The target is a bacterial methyltransferase.

Target sequence: MDIYSKPELYDAIHRHYSRDSELITSIAKRAGNPVLELAAGTGRLAQLIVDLGYNYTGLDLSGEFIDVARAKYGKRTTFVVGDMQQFHLSKQFNFIFIGFNSFLHNLTDQEANRCLNCVRNHLTKDGLFLVSIFIPDPSFLYRETGKLYPATSLFEYDGSRCRIMETNEFDDETQVNQLTWRLERDGQLAPEEYCYNMRMIYPHSMDILLSEAGLIIKEKLGNYDGTPMDEESGMQIYVCSKN

Starting nanobody, numbered sequentially along its chain: QVQLVESGGGLVQAGGSLRLSCAASGNLSRVNRVGWYRQTPGSQRELVATIERRGSSFAGNTNYVDSVKGRFTISGDNAKNTVYLQMSSLKPEDTAVYYCNLDKETPSGQGVIDYWGQGTQVTVSS

Predicted structure:
């Protein structure tokens, strides 16, 4: 079962995540109007851009997520069903961003390159691109096979206290981590399984991917607080310009 | 894994002071905050104070429960990966086991994993 077919569950999991809000707003102010978000989901970050008085476009592969986003937001927003690896919009943007970890759904270098080429082609000459992903953690990747671990904190969903429990299977050759999620409702595991894949990309590889796509890294941050990446960082956040 | 080692507890007279230490070791990537909690027998653990991490430093925002504001101060020593709770003007009702807690964001960003120390006893005599 695909978690991206369950927009209300997705929203319940993410509704209170705000750690990226201040940084995204800051970069949006520097870059200017208009703004594109790739992998926008149900549009969690759209209001940040609208509050600046800017025009926001959100793109997502899921028509169901886009339907939810369109119902939530009105003027100054446009939501498009599309593939971040292969899209063409008849305009350019001063700011393009990909929300936390969504870039990891590009499971190969070729997919990542296609995504980044689309980004470059839709940036204005002085535009900025922001992408954030985690730095891979071996203690997460090499967990005991088949054992369930908490993937989320507790959240309210459909009248119950819920949590996501997960297992994973990591493929060293492809660097793809396959995650299986199960909903725990009021302490009881539901039988339904939701699967998705993330590719592990280390900072050295991100440097190469961005450079090969004709993007210049202006800032390399280790946290949403705007501090530089270092050896203790759990995140890699790039602010790029067009070459 | 993260390990937390508390120290600095003990017996003190009312009005006195103690400084608790929490030394953190292991993989500290994605650590959001460190805090102190306290517990008396038969009760749930209660938040006392937190300090947020900013970059690799325990230098972010602090937060305190009302009953300790103005008496307790949380701070960090980044060179030692250690967080302190300076307790002043101690009262008998501050008697508890004090636990260091560290929360670390899951890689997905949708939750936290809590790490706990073994606790250190603070006893305030009247």
């Amino acid at each position: 079962m695909d978690i991206y077919s369950k927009p209300e569950l997705y929203d319940a999991i993410h509704r209170h995540y705000s750690r990226d809000s201040e940084l995204i707003t800051s970069i949006a102010k520097r870059a200017g109007n208009p703004v594109l978000e790739l992998a926008a989901g149900t549009g969690r970050l759209a209001q940040l851009i609208v509050d600046l008085g800017y025009n926001y476009t959100g793109l997502d592969l899921s028509g169901e997520f886009i339907d939810v986003a369109r119902a939530k937001y009105g003027k100054r927003t446009t939501f498009v069903v599309g593939d971040m690896q292969q899209f063409h919009l008849s305009k350019q943007f001063n700011f393009i961003f990909i929300g936390f970890n969504s870039f990891l759904h590009n499971l190969t270098d070729q997919e990542a390159n296609r995504c980044l080429n689309c980004v470059r082609n839709h940036l204005t000459k002085d535009g900025l691109f922001l992408v954030s992903i985690f730095i891979p953690d071996p203690s997460f990747l090499y967990r005991e096979t088949g054992k369930l671990y908490p993937a989320t904190s507790l959240f309210e969903y459909d009248g119950s206290r819920c949590r996501i429990m997960e297992t994973n299977e990591f493929d060293d050759e492809t660097q793809v981590n396959q995650l299986t999620w199960r909903l725990e409702r009021d302490g009881q595991l539901a039988p339904e399984e939701y699967c998705y894949n993330m590719r592990m990309i280390y900072p050295h590889s991100m440097d190469i991917l961005l450079s090969e796509a004709g993007l210049i890294i202006k800032e390399k941050l280790g946290n949403y607080d705007g501090t530089p990446m270092d050896e203790e960082s759990g995140m890699q956040i790039y602010v790029c310009s067009k070459n | 894994q993260v390990q937390l080692v508390e120290s600095g507890g003990g017996l003190v007279q009312a009005g006195g002071s103690l400084r608790l230490s929490c030394a953190a070791s292991g993989n500290l990537s994605r650590v959001n905050r460190v805090g102190w909690y306290r517990q008396t027998p038969g009760s749930q653990r209660e938040l006392v104070a937190t300090i947020e991490r900013r970059g690799s430093s325990f230098a972010g925002n602090t937060n305190y429960v009302d009953s300790v504001k103005g008496r307790f101060t949380i701070s960090g020593d980044n060179a030692k990966n250690t967080v302190y709770l300076q307790m002043s003007s101690l009262k008998p009702e501050d008697t508890a086991v004090y636990y260091c807690n560290l929360d670390k964001e899951t890689p997905s960003g949708q939750g936290v994993i809590d790490y706990w120390g073994q606790g250190t006893q603070v006893t305030v005599s009247s």

All structures and binding effects described here were computed, and none was measured in an experiment.

## Variant 1: R30Y

Binder R30, in CDR1, formed a salt bridge with target D137 and lay against G234. Replacing it with tyrosine was predicted to be harmful, and the nanobody could no longer be placed reliably. The charge pair was gone, though a poor fit of the rigid ring may have mattered more.

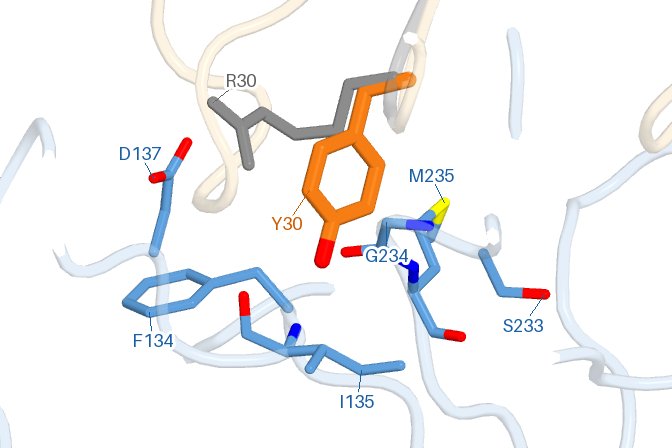
R30Y, laid onto the earlier pose near target D137 and G234, with the old side chain gray, the new one orange and target residues blue. Only one of the repeated predictions is pictured each time, with dashes for its possible hydrogen bonds; the discussion ignores those that don't recur across predictions.

## Variant 2: N32Y + R54K

Binder N32 in CDR1 hydrogen-bonded to target R19, while R54 in CDR2 touched target D225 and T227 and bonded to the D225 backbone. The pair was predicted to be harmless but brought no gain, and was not kept. Y32 rested against R19, and K54 retained only T227. Either the lost hydrogen bonds mattered little or the new packing offset them.

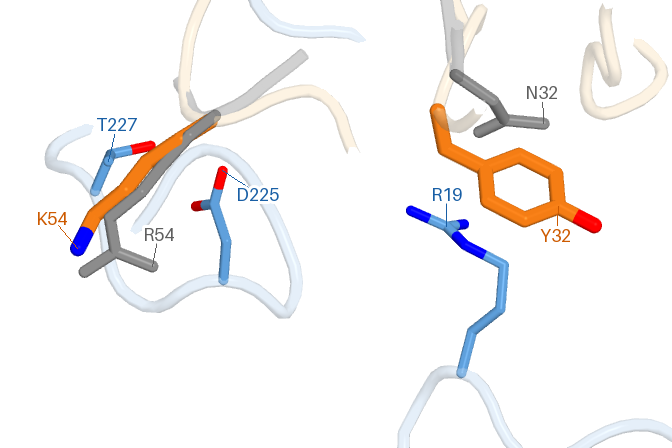
N32Y and R54K with target R19, D225 and T227.

## Variant 3: E105G

In CDR3, binder E105 lay against target R19 and formed a salt bridge with it. Glycine here was predicted to be harmful, leaving no trustworthy binding pose. Removing the carboxylate probably cost the loop an electrostatic anchor.

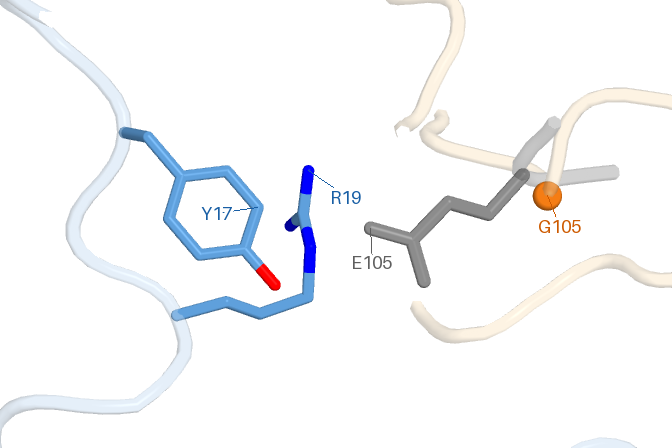
E105G with target Y17 and R19.

## Variant 4: G109I

Binder G109, in CDR3, only grazed target Y17 and F100. Isoleucine was predicted to be very helpful, and this became the best design so far. I109 nestled against target Y4, W181, Y196 and M198, and its backbone bonded to Y196. Binder D114 gained a hydrogen bond to target S153, while binder Q110 and V112 lost theirs to target H14 and S153. The branched hydrocarbon likely filled a hydrophobic pocket that glycine had left empty.

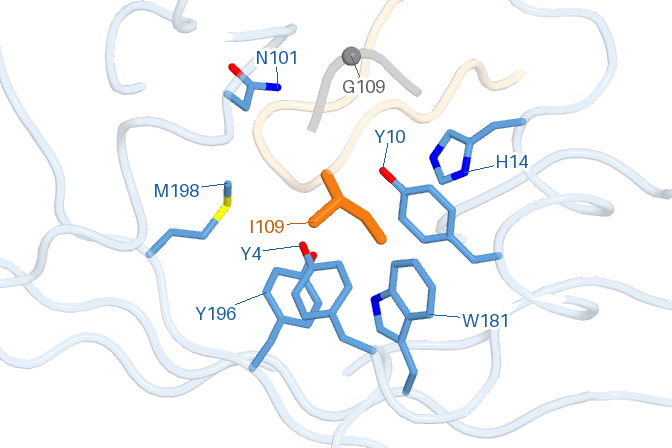
G109I near target Y4, W181, Y196 and M198, with the old binder laid onto the new pose.

## Variant 5: N32F + G111T

Binder N32 now rested against target R19, and G111 in CDR3 skimmed target H14. Together the mutations were predicted to be helpful, and both were carried forward. F32 stayed against R19, and T111 reached target T152. Binder S108 gained contact with target F140 and a hydrogen bond to E166, and binder P107 took over its backbone bond to target N101, although I109 lost its packing against target Y196. Added packing and a resettled CDR3 may explain the gain, but this variant did not separate the mutations.

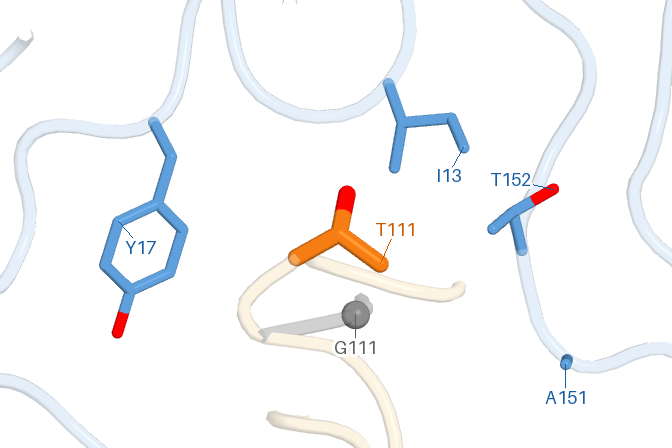
G111T with target I13, Y17, A151 and T152.

## Variant 6: I113L

Binder I113, in CDR3, sat against target P150 and T152. Leucine was predicted to be harmless, with no advantage, so isoleucine stayed. L113 kept only T152, suggesting that the exact shape of this hydrophobic side chain was not critical.

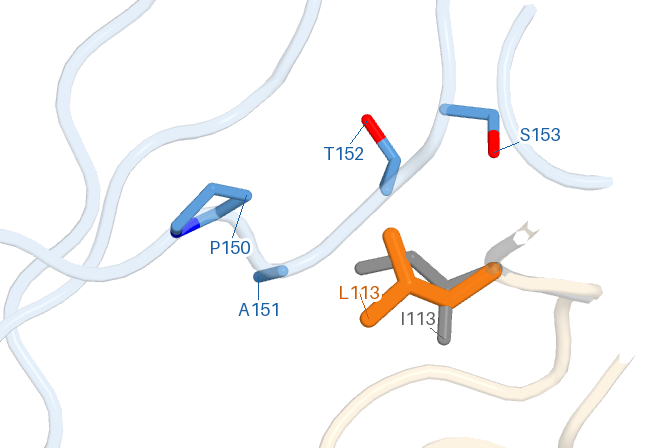
I113L with target P150 and T152.

## Variant 7: P107L

Binder P107 in CDR3 touched target F134 and F140, and its backbone bonded to N101. The prediction for leucine was harmful. L107 kept both aromatic neighbors and reached D137 but lost the N101 bond, and binder S108 came away from target F140 and L179. Proline's compact ring probably held the loop in a shape that suited this surface.

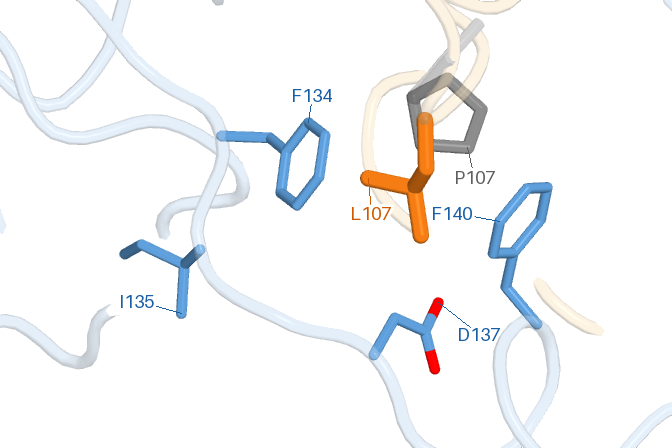
P107L with target F134, D137 and F140.

## Variant 8: S29I

Binder S29, in CDR1, made only glancing contact with target D137. A switch to isoleucine was predicted to be harmless, no better or worse, and was set aside. I29 merely brushed D137 and G234, so its extra hydrophobic surface apparently found little to bury against.

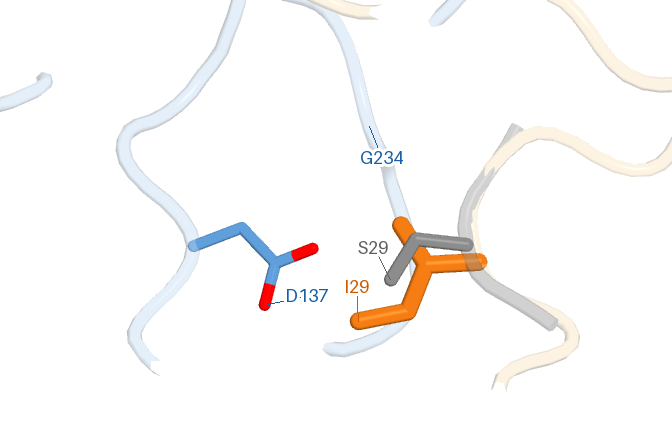
S29I with target D137 and G234.

## Variant 9: F32W + S108T

Binder F32 leaned on target R19. Binder S108 touched target F140 and L179, hydrogen-bonded to E166 and bonded through its backbone to Y196. This combination was predicted to be harmful. W32 still met R19, and T108 kept its packing and made a backbone bond to N101, but the E166 and Y196 bonds disappeared. Binder Q110 also lost a hydrogen bond to target D20. Threonine's extra methyl may have crowded the site, though tryptophan could share the blame.

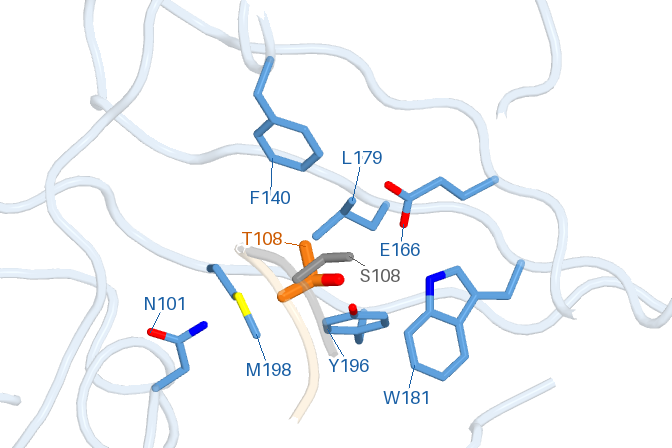
S108T with target N101, F140, E166, L179 and Y196.

## Variant 10: N27D

Binder N27, in CDR1, hydrogen-bonded to target D137 and S139. Aspartate was predicted to be very harmful. D27 lost those bonds and brought a negative charge close to D137, so repulsion was the likely cause despite the nearly unchanged shape.

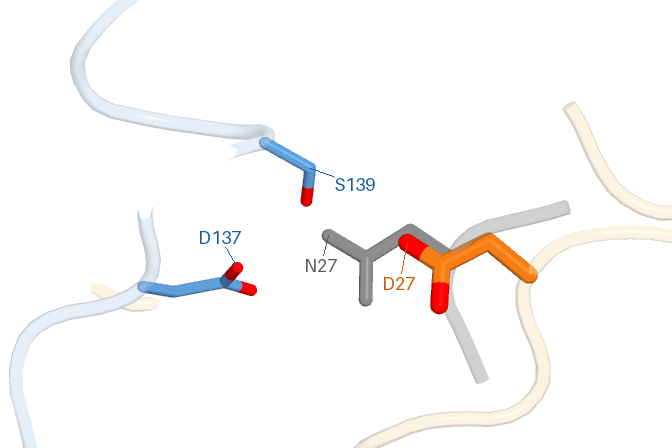
N27D with target D137 and S139.

## Variant 11: S29G + F32L

Binder S29 lightly touched target D137, and F32 lay along target R19. Changing both was predicted to be harmful. G29 made a main-chain hydrogen bond with target G234, and L32 still contacted R19, but binder N27 lost its bond to target S139 and binder V112 left target Y17. A looser CDR1 or the missing aromatic ring against arginine could be responsible; the contacts did not settle which.

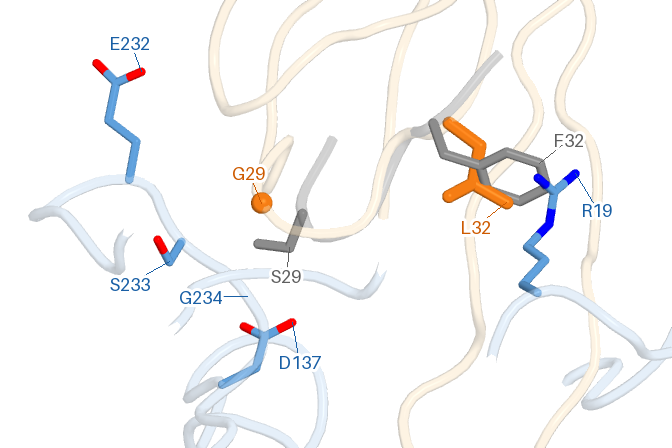
S29G and F32L with target R19, D137 and G234.

## Variant 12: F32Y + T111G

Binder F32 contacted target R19, and T111 contacted target T152. The double mutation was predicted to be harmful. Y32 remained on R19, whereas G111 hardly reached target A151. Binder P107 lost its bond to target N101, and binder S108 lost target F140 and E166. These contacts had arrived with variant 5, which suggested that threonine helped organize CDR3.

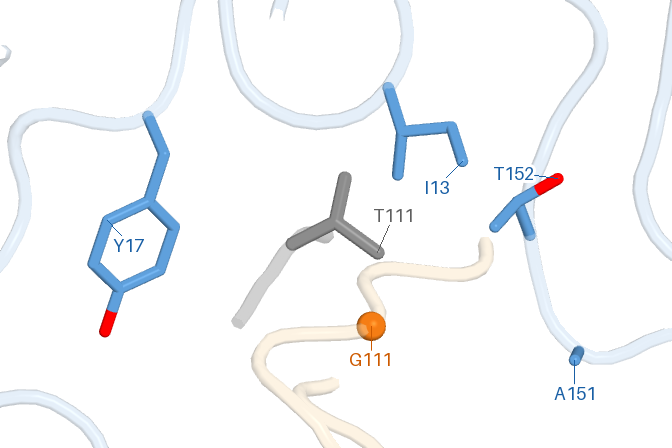
T111G with target Y17, A151 and T152.

## Variant 13: S29D + S56M

Binder S29 sat at the edge of target D137, while S56 in CDR2 rested on target E232. These mutations were predicted to be strongly harmful. M56 still touched E232, but D29 placed a like charge beside D137. Binder N27 lost its bond to that residue, and binder G55 lost its backbone bond to target D225. Repulsion was a plausible cause, as with N27D, although methionine was not tested alone.

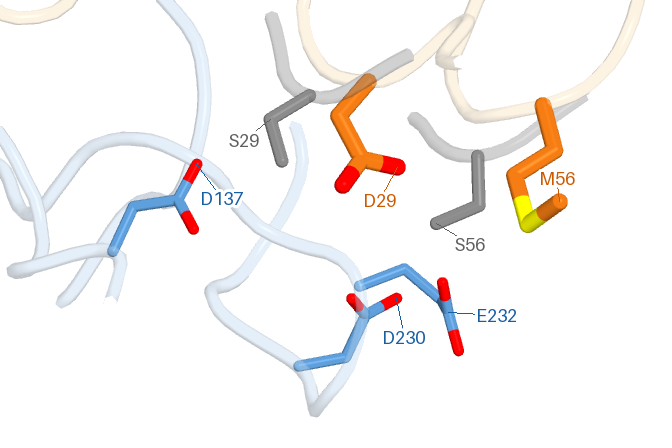
S29D and S56M with target D137, D230 and E232.

## Variant 14: F32Y + E105R

Binder F32 lay against target R19. Binder E105 formed a salt bridge with that arginine, hydrogen-bonded to target Y17 and touched M235. A large harmful effect was predicted, and no dependable pose emerged. Charge reversal would set one arginine against another, which, together with the E105G result, pointed to a need for an acid at binder position 105.

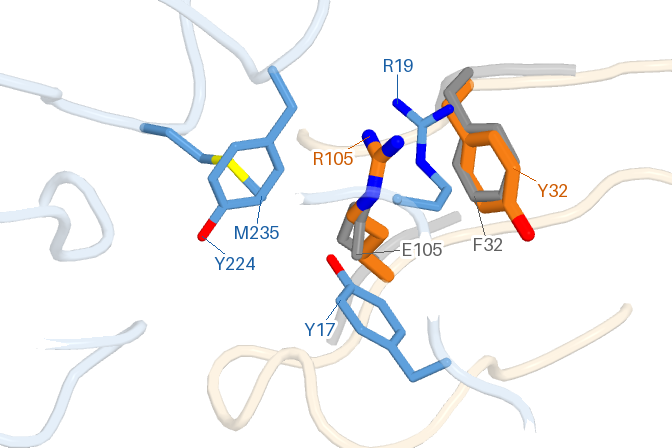
E105R and F32Y, laid onto the earlier pose near target Y17, R19 and M235.

## Variant 15: N27Y + R30L

Binder N27 hydrogen-bonded to target D137 and S139, and R30 paired with D137 and touched G234. The two replacements were predicted to be helpful, giving a new best design so far. Y27 spread across target D137, S139 and F140, while L30 fitted against G234 and M235. Broader packing apparently outweighed the lost polar bonds and a new closeness of positive charges, binder R33 and target R19. Neither mutation was isolated, but the salt bridge was dispensable in this pairing, consistent with R30Y having been a problem of shape.

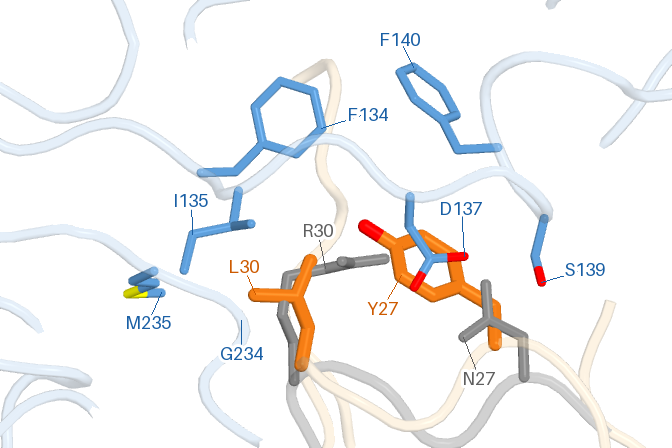
N27Y and R30L with target D137, S139, F140, G234 and M235.

## Variant 16: F32Y

Binder F32 still rested on target R19. On its own, tyrosine was predicted to be harmless and offered no improvement, so phenylalanine was retained. Y32 made the same contact, and binder R33 was no longer close to R19. This tolerance suggested that T111G and E105R had driven the losses in variants 12 and 14, although those were made from an earlier design.

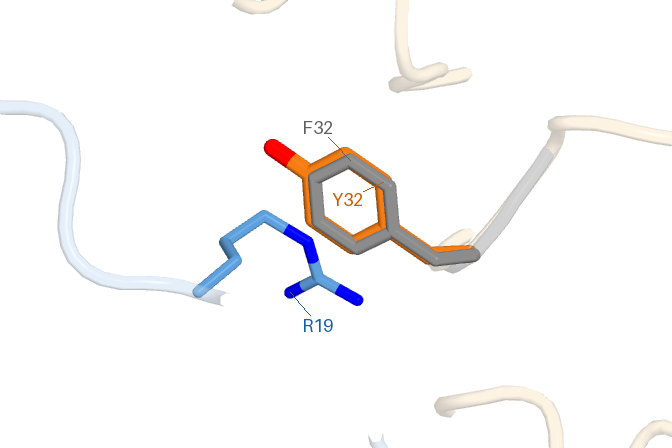
F32Y with target R19.

## Variant 17: G55W + P107I

The backbone of binder G55, in CDR2, bonded to target N223, D225 and T227. Binder P107 touched target F134 and F140 and bonded to N101. The pair was predicted to be severely harmful. W55 gave up the backbone bonds and met target P138 and E232 instead, while I107 kept proline's contacts and added D137. Binder Y27 shifted off target D137 and F140. Tryptophan may have displaced a close-fitting turn, but proline's removal, already costly in P107L, could also have contributed.

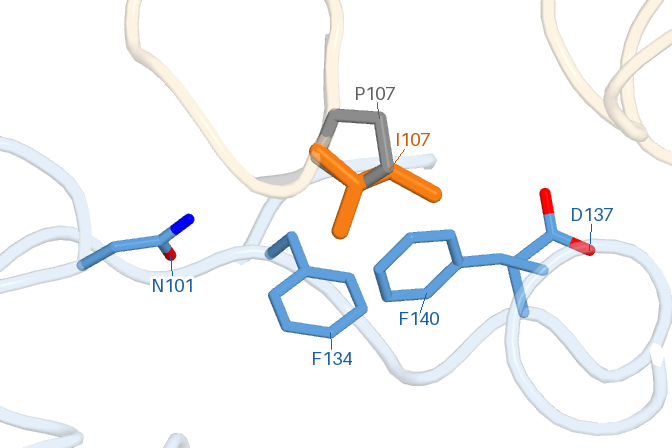
P107I with target N101, F134, D137 and F140.

## What the target wants from a binder

The best design overall was variant 15, carrying N27Y + R30L + N32F + G109I + G111T. It was predicted to bind far better than the starting nanobody, with a confidently modelled interface.

Final sequence: QVQLVESGGGLVQAGGSLRLSCAASGYLSLVFRVGWYRQTPGSQRELVATIERRGSSFAGNTNYVDSVKGRFTISGDNAKNTVYLQMSSLKPEDTAVYYCNLDKETPSIQTVIDYWGQGTQVTVSS

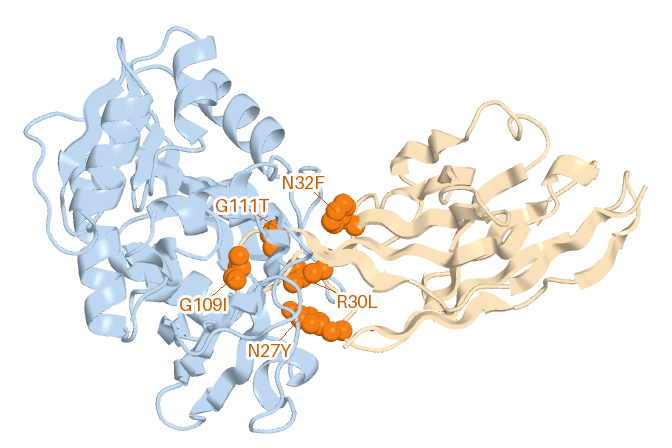
The final complex, with the target pale blue, the binder pale orange and side chains that differ from the start as orange spheres.

The predictions favored an interface carried largely by CDR3. The clearest single gain came from a branched hydrophobic side chain at binder position 109, which ended up against target T152, I164 and W181. Around it, they favored glutamate at 105 for target R19 and Y17, proline at 107 against target F134 and F140, a small serine at 108 bonding to target E166, and threonine at 111 against target T152. Binder position 113 accepted isoleucine or leucine.

In CDR1, the predictions favored tyrosine at 27 together with leucine at 30, covering the target from D137 to F140 and at G234 and M235. Phenylalanine or tyrosine at 32 suited target R19. In CDR2, glycine at 55 appeared worth keeping for its backbone bonds around target D225.

They disfavored acidic residues near target D137, removal or reversal of the charge at binder position 105, tyrosine at 30 and replacement of proline at 107. Added bulk at binder positions 55, 56 and 108 also looked unfavorable, though it was only tested alongside other mutations.